# Fitting a minibinder to a Eubacteriales nucleotidyltransferase

A binder to this site on a Eubacteriales nucleotidyltransferase had to reconcile two kinds of chemistry. A target helix displayed nonpolar and aromatic side chains, which favor burial, while acidic and basic groups lay close by and could not cheaply give up their water without finding polar partners.

The target sequence was: MIYTVDEIRAIMSPIAAIHGVKRVSLFGSYARGEATEDSDVDLLIDRGAIRTAFQMGDLYEELSDALAKELDLVTTKGVGRQFRENIMRDEVLLWDSMDGSDRPTSPSAV

The starting minibinder, 84 residues long, was: GLRVEFDKDKKELRFISDSGKTITFTKEDLDLLAEVDPEGEPDEKNPELREAHLKLKEALSIFPSPKDRRIIFLNLGYYHRALQ

A model of the two together, with the target as the first chain:
Amino acid sequence: MIYTVDEIRAIMSPIAAIHGVKRVSLFGSYARGEATEDSDVDLLIDRGAIRTAFQMGDLYEELSDALAKELDLVTTKGVGRQFRENIMRDEVLLWDSMDGSDRPTSPSAV
Amino acid sequence: GLRVEFDKDKKELRFISDSGKTITFTKEDLDLLAEVDPEGEPDEKNPELREAHLKLKEALSIFPSPKDRRIIFLNLGYYHRALQ
Repeated sequence: MIYTVDEIRAIMSPIAAIHGVKRVSLFGSYARGEATEDSDVDLLIDRGAIRTAFQMGDLYEELSDALAKELDLVTTKGVGRQFRENIMRDEVLLWDSMDGSDRPTSPSAV
Repeated sequence: GLRVEFDKDKKELRFISDSGKTITFTKEDLDLLAEVDPEGEPDEKNPELREAHLKLKEALSIFPSPKDRRIIFLNLGYYHRALQ
């Protein structure tokens, strides 16, 4: 099976919210519209409240179980500038905690 | 790639590269990692915490791929819980 971007967003958003993740973007083949049935889901995250290796492991486990796909998860601080620049044009924003915490509108206002 | 071994006699978790580089986490290292941010600066005031932190950073440096990092984080958590 091949997810749509909206399906990935719907699955991962509540998990990101519970773990206190600040921001999640999709990159790689899913972001480029080139995914196949064997494609990994490639996520770039800004960790937010996640601080420890154990908290990272919990996030990995919960996202992997929910997506039922191989998950490649990288952090904005954990990648080099060259990698970040290489994915910037194709990156698709999935979730941003600022939309749920700082803005006057709620997700249901759509 | 990455091999994971747990030494039951020593209660030590090892991550081993194809070249034979090995990073070993003792039970004490695993307990200390509860206070370590892998992406933060090592603590200058607590040498045991700093040593556990630097060991984790070394492991993540040797195994930089997202899949290897996933294996490292999952096994650190699993064996920390198993040793409680």

All structures and binding outcomes described here were computed, not measured. Each variant was made from the best design so far, called the incumbent.

1. Binder Leu30, which grazed target Phe54 from the first helix, was changed to Phe, and Leu74, which lay against target Gly57 and Glu61 from the third helix, to Glu. Relative to the starting design, the pair was predicted to bind better. Phe30 rested on target Phe54, while Glu74 met target Tyr60 and Glu61 and hydrogen-bonded to Ser64. Binder Arg81 also gained a salt bridge to target Glu61. Aromatic packing, polar bonding or both may have helped. This variant became the incumbent.

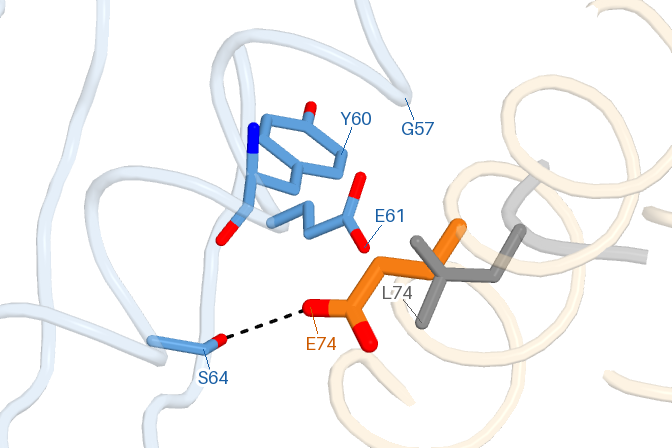
Leu74 to Glu beside target Gly57, Tyr60, Glu61 and Ser64, with the old side chain gray, the new one orange and target residues blue. Here and below, any dashes link polar atoms that lie close in one sampled model; some don't hold up in repeat predictions, and the text doesn't count them.

2. Binder Phe73, in the third helix, covered target Ala53, Met56 and Tyr60 and was changed to Leu. Predicted binding fell sharply. Leucine reached the same residues, and contacts appeared elsewhere, including a salt bridge from binder Lys67 to target Asp40. The smaller, branched side chain probably filled this nonpolar surface less well than a flat ring.

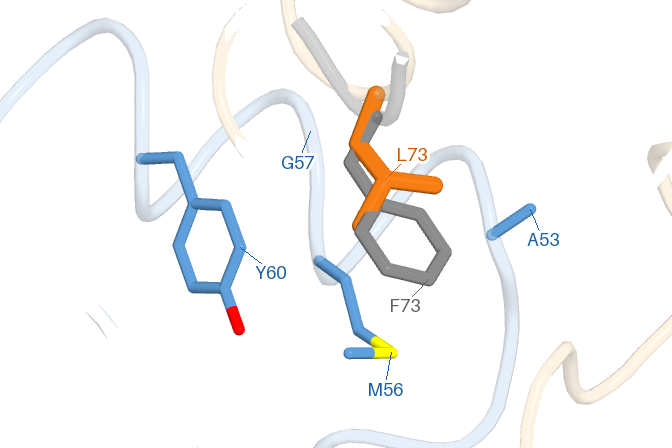
Phe73 to Leu, with target Ala53, Met56, Gly57 and Tyr60.

3. Binder Val36, a loop residue in light contact with target Arg51, Thr52 and Ala53, was changed to Gly. The variant was computed to be far looser than the incumbent. It could not be placed reliably on the target, so its contacts were unknown. Glycine may have made the loop too flexible to position its neighbors.

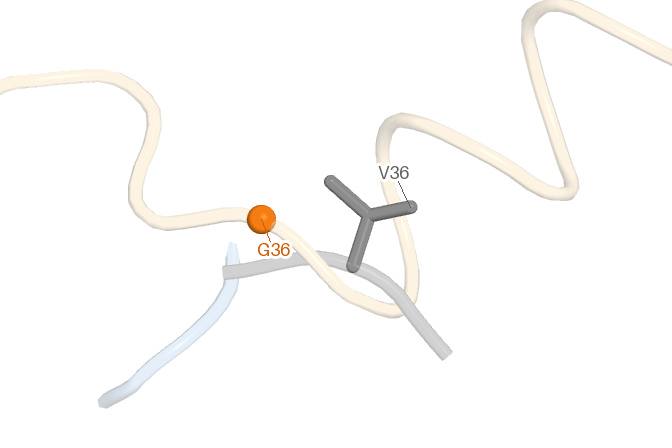
Val36 to Gly, with no target residue near enough to be drawn.

4. Binder Glu39 to Gly was combined with Arg81 to Lys. From the loop, Glu39 had formed a salt bridge with target Arg47, hydrogen-bonded to Thr75 and lain against Lys77; from the third helix, Arg81 had paired with target Asp58 and Glu61. Against the incumbent, the combination was predicted to bind far worse. Lys81 kept both salt bridges, whereas Gly39 only brushed target Arg47 and Lys77. The missing carboxylate was the likelier cause, although neither replacement was tested alone.

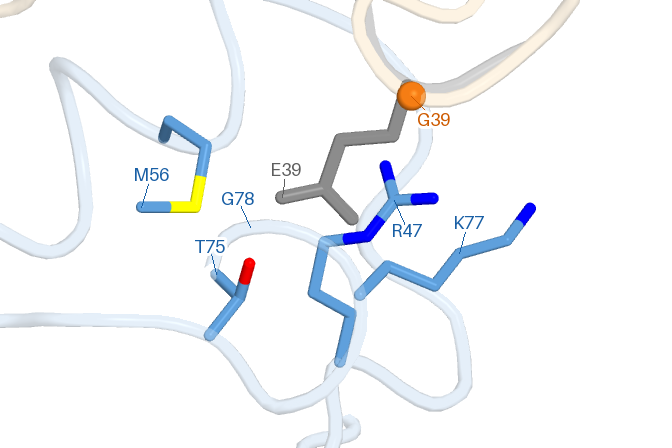
Glu39 to Gly, with target Arg47, Met56, Thr75, Lys77 and Gly78.

5. Binder Arg81, the partner of target Asp58 and Glu61, was changed to Met. Modelled binding went down. Methionine, long but uncharged, made no lasting contact with the target, which suggested that the positive charge was what suited this position to the two acids.

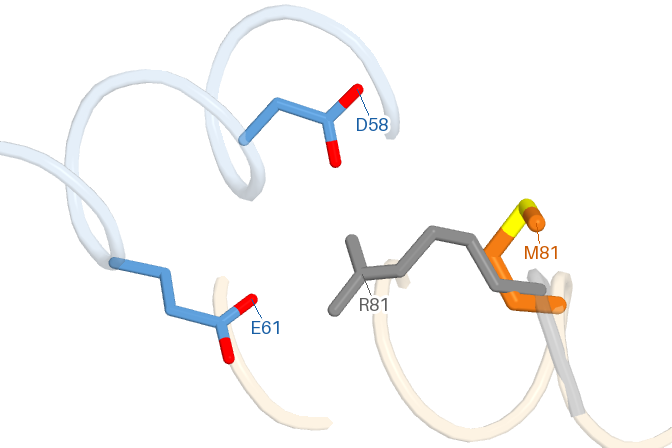
Arg81 to Met, with target Asp58 and Glu61.

6. Binder Phe30, which rested on target Phe54, was changed to Arg. The complex was expected to be much looser than the incumbent's. Arginine scarcely reached the target ring, and a flexible, charged side chain was presumably a poor substitute for an aromatic surface there.

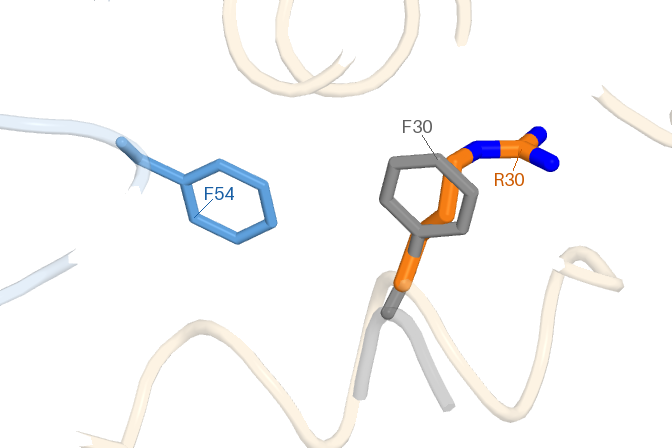
Phe30 to Arg, with target Phe54.

7. Binder Leu76, which met target Phe54 from the third helix, was changed to Val. Compared with the incumbent, this variant was predicted to bind far worse. Valine still touched the ring, while binder Glu39 lost its packing against target Thr75 and gained a hydrogen bond to the backbone of target Gly78. Being shorter and branched near the backbone, valine may have fitted less snugly or weakened the helix.

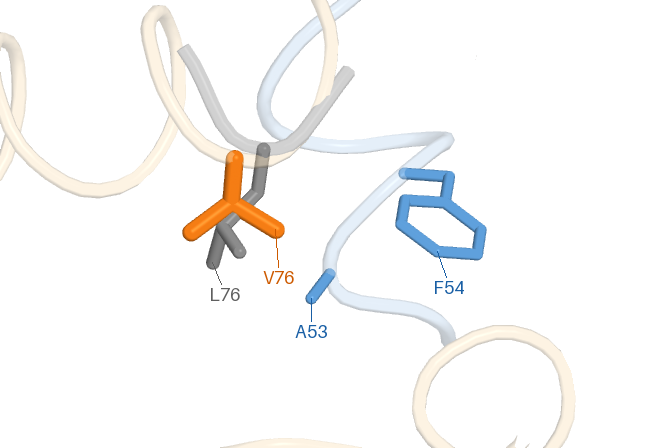
Leu76 to Val, with target Ala53 and Phe54.

8. Binder Phe73 to Leu and Leu76 to Val were then combined. The original residues had together covered target Ala53, Phe54, Met56 and Tyr60. Computed binding dropped steeply. Both new side chains kept their partners, but binder Phe30 lost its packing against target Phe54. Each replacement had fared badly alone, and shrinking both apparently offered no compensating fit.

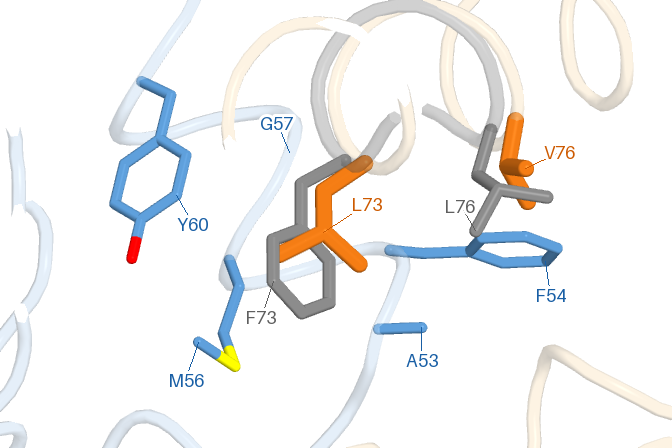
Phe73 to Leu and Leu76 to Val, with target Ala53, Phe54, Met56, Gly57 and Tyr60.

9. Binder Arg70 to Phe accompanied Arg81 to Tyr, both in the third helix. Arg70 had lain along target Tyr60 and Leu73, with a salt bridge to target Glu70 and a hydrogen bond to the backbone of target Leu71; Arg81 had paired with target Asp58 and Glu61. The prediction was for far looser binding, and no dependable pose emerged. Removing positive charges opposite acids was a plausible cause, but the two effects could not be separated.

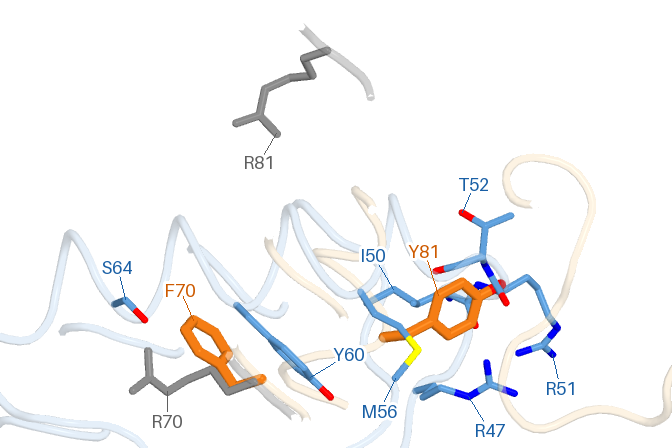
Arg70 to Phe and Arg81 to Tyr, laid onto the incumbent's pose, with target residues including Arg47, Met56, Tyr60 and Ser64.

10. Binder Leu33, in the first helix, leaned on target Phe54 and was changed to Gln. Relative to the incumbent, it was predicted to bind much worse. The contact survived, but glutamine's amide probably cost more to bury against an aromatic ring than leucine's hydrocarbon.

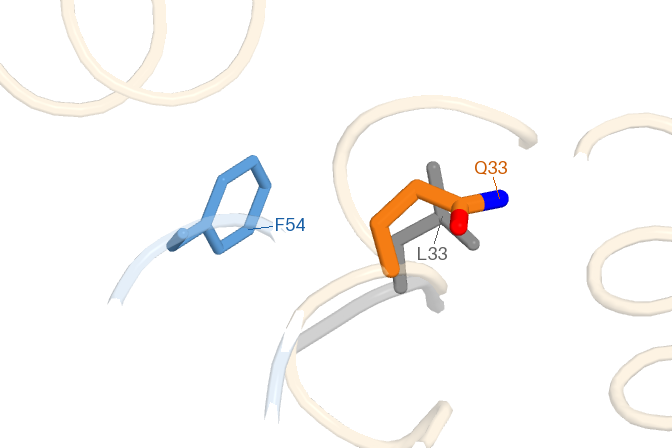
Leu33 to Gln, with target Phe54.

11. Binder Asp37 to Phe was paired with Arg81 to Val. In the loop, Asp37 had made a salt bridge with target Arg47 and touched Arg51, while binder Arg81 had engaged target Asp58 and Glu61. Predicted binding declined greatly, and the variant's position on the target was uncertain. Losing salt bridges at both sites could explain this, though the share due to Asp37 was unresolved.

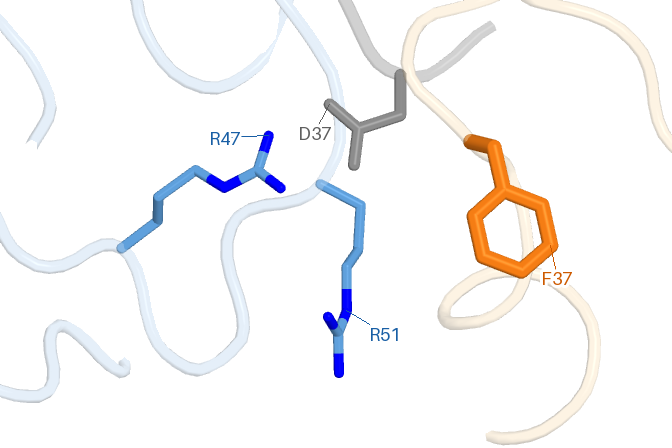
Asp37 to Phe, with target Arg47 and Arg51.

12. Binder Lys8, a loop residue without persistent target contact, was changed to Leu. The variant was computed to be tighter than the incumbent. Leucine likewise made no regular contact, so the interface did not explain the gain. This design became the incumbent, carrying Leu8 along with Phe30 and Glu74.

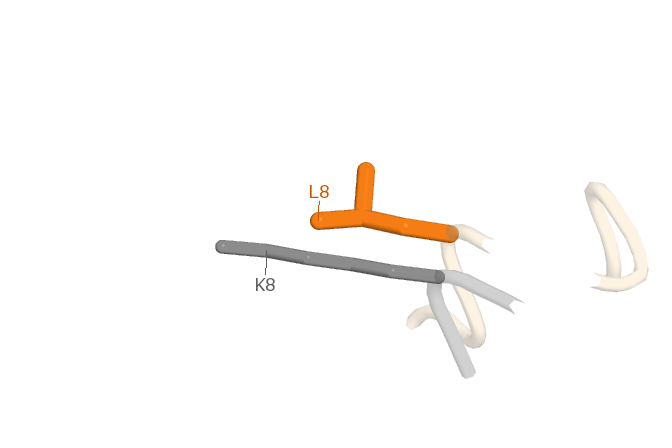
Lys8 to Leu, with no target residue near enough to be drawn.

13. Binder Phe30 to Tyr was combined with Glu39 to Gln. The former residue had rested on target Phe54, and the latter had engaged target Arg47, Thr75 and Lys77. Against the new incumbent, the pair was predicted to bind far worse, and no trustworthy pose was found. Both replacements roughly preserved shape, so the added hydroxyl, the lost charge or both were probably responsible.

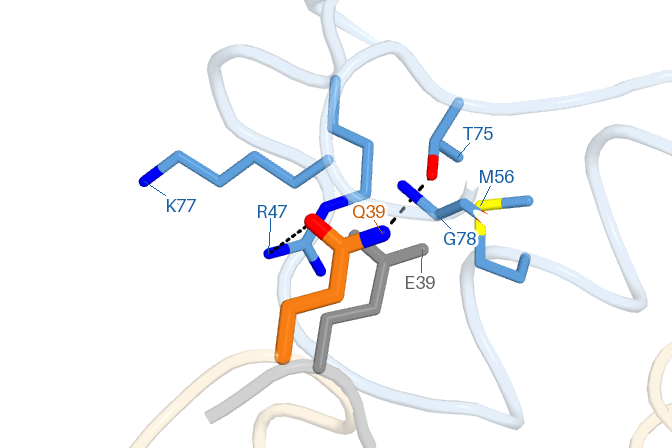
Glu39 to Gln, with target Arg47, Met56, Thr75, Lys77 and Gly78.

14. Binder Leu56, which grazed target Ala53 from the second helix, was changed to Met, and His80, which met target Phe54 from the third, to Tyr. Modelled binding fell markedly. Both contacts persisted, but binder Glu39 lost a backbone hydrogen bond to target Lys77, which gained a salt bridge with binder Asp37. The larger tyrosine might have shifted the binder, but the contacts did not settle the cause.

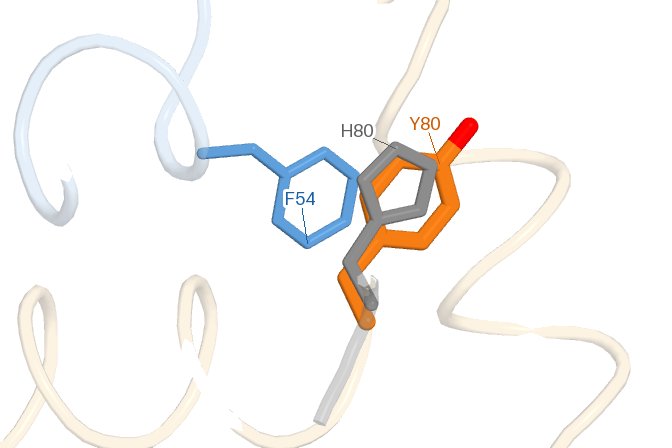
His80 to Tyr, with target Phe54.

15. Binder Gly77, in the third helix, lightly touched target Phe54 and Asp58 and was changed to Ala. Its predicted binding was about the same as the incumbent's. Alanine settled against target Phe54 and Gly57, and binder Glu74 gained a hydrogen bond to the backbone of target Glu61. There seemed to be room for a methyl group but no clear benefit, and the incumbent was retained.

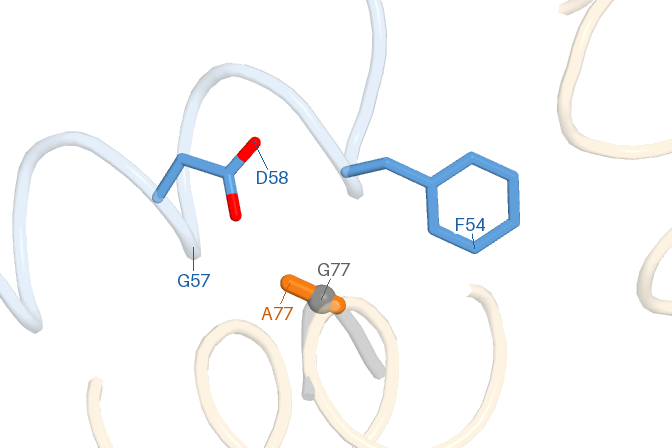
Gly77 to Ala, with target Phe54, Gly57 and Asp58.

16. Binder Ala34 to Pro, in the first helix, accompanied Val36 to Ala. Ala34 had brushed target Thr52 and Phe54, and Val36 had skimmed target Arg51, Thr52 and Ala53. Relative to the incumbent, the variant was predicted to bind far worse. Pro34 pressed against target Phe54 and Ala36 kept its light contacts. Other contacts formed, but binder Pro38, Glu39 and Pro66 lost packing against target Met56, Thr75 and Asp72, respectively. Proline may have distorted the helix, or alanine may have supported the loop less well.

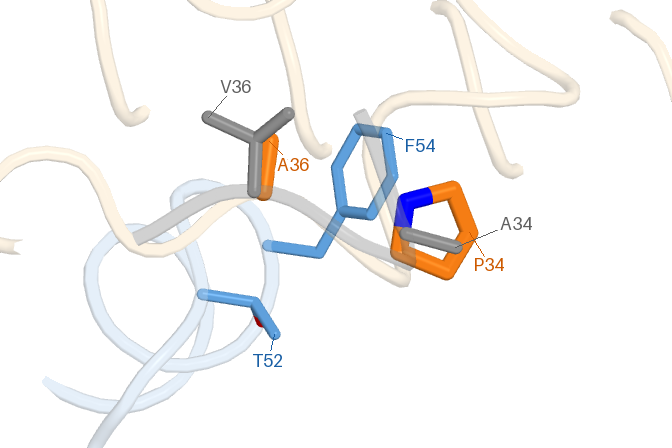
Val36 to Ala and Ala34 to Pro, with target Thr52 and Phe54.

The best design overall was variant 12, carrying Lys8 to Leu, Leu30 to Phe and Leu74 to Glu. It had a confidently modelled interface and was predicted to bind far better than the starting design.

Its sequence was: GLRVEFDLDKKELRFISDSGKTITFTKEDFDLLAEVDPEGEPDEKNPELREAHLKLKEALSIFPSPKDRRIIFENLGYYHRALQ

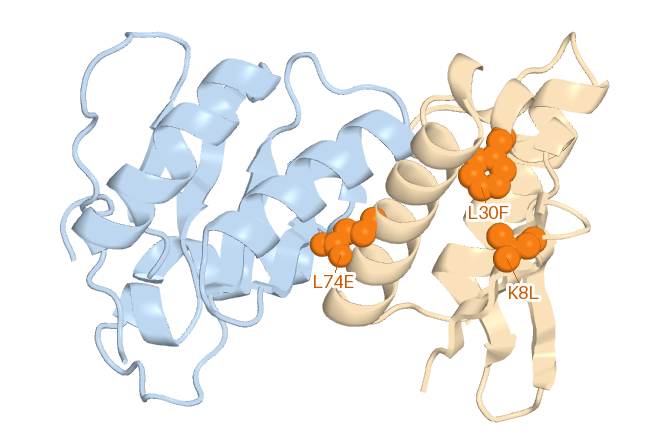
The final complex, with the target pale blue, the binder pale orange and side chains that differ from the start as orange spheres.

The predictions favored a binder that surrounded target Phe54 with Phe30, Leu33, Leu76 and His80, and laid the ring of its Phe73 across target Ala53, Met56 and Tyr60. Single replacements supported large nonpolar side chains at binder positions 30, 33, 73 and 76. Leucine was also preferred at position 8, for no evident reason at the interface.

Around this core, the favored design matched charges: binder Asp37 and Glu39 faced target Arg47, Lys67 faced target Asp40, Arg70 faced target Glu70, and Arg81 faced target Asp58 and Glu61. Of these, only Arg81 was tested alone. Binder Glu74 added a hydrogen bond to target Ser64. The predictions argued against shrinking the core side chains or making them polar, against removing paired charges, and against glycine at binder position 36. With less certainty, they also disfavored proline at position 34 and tyrosine at position 80.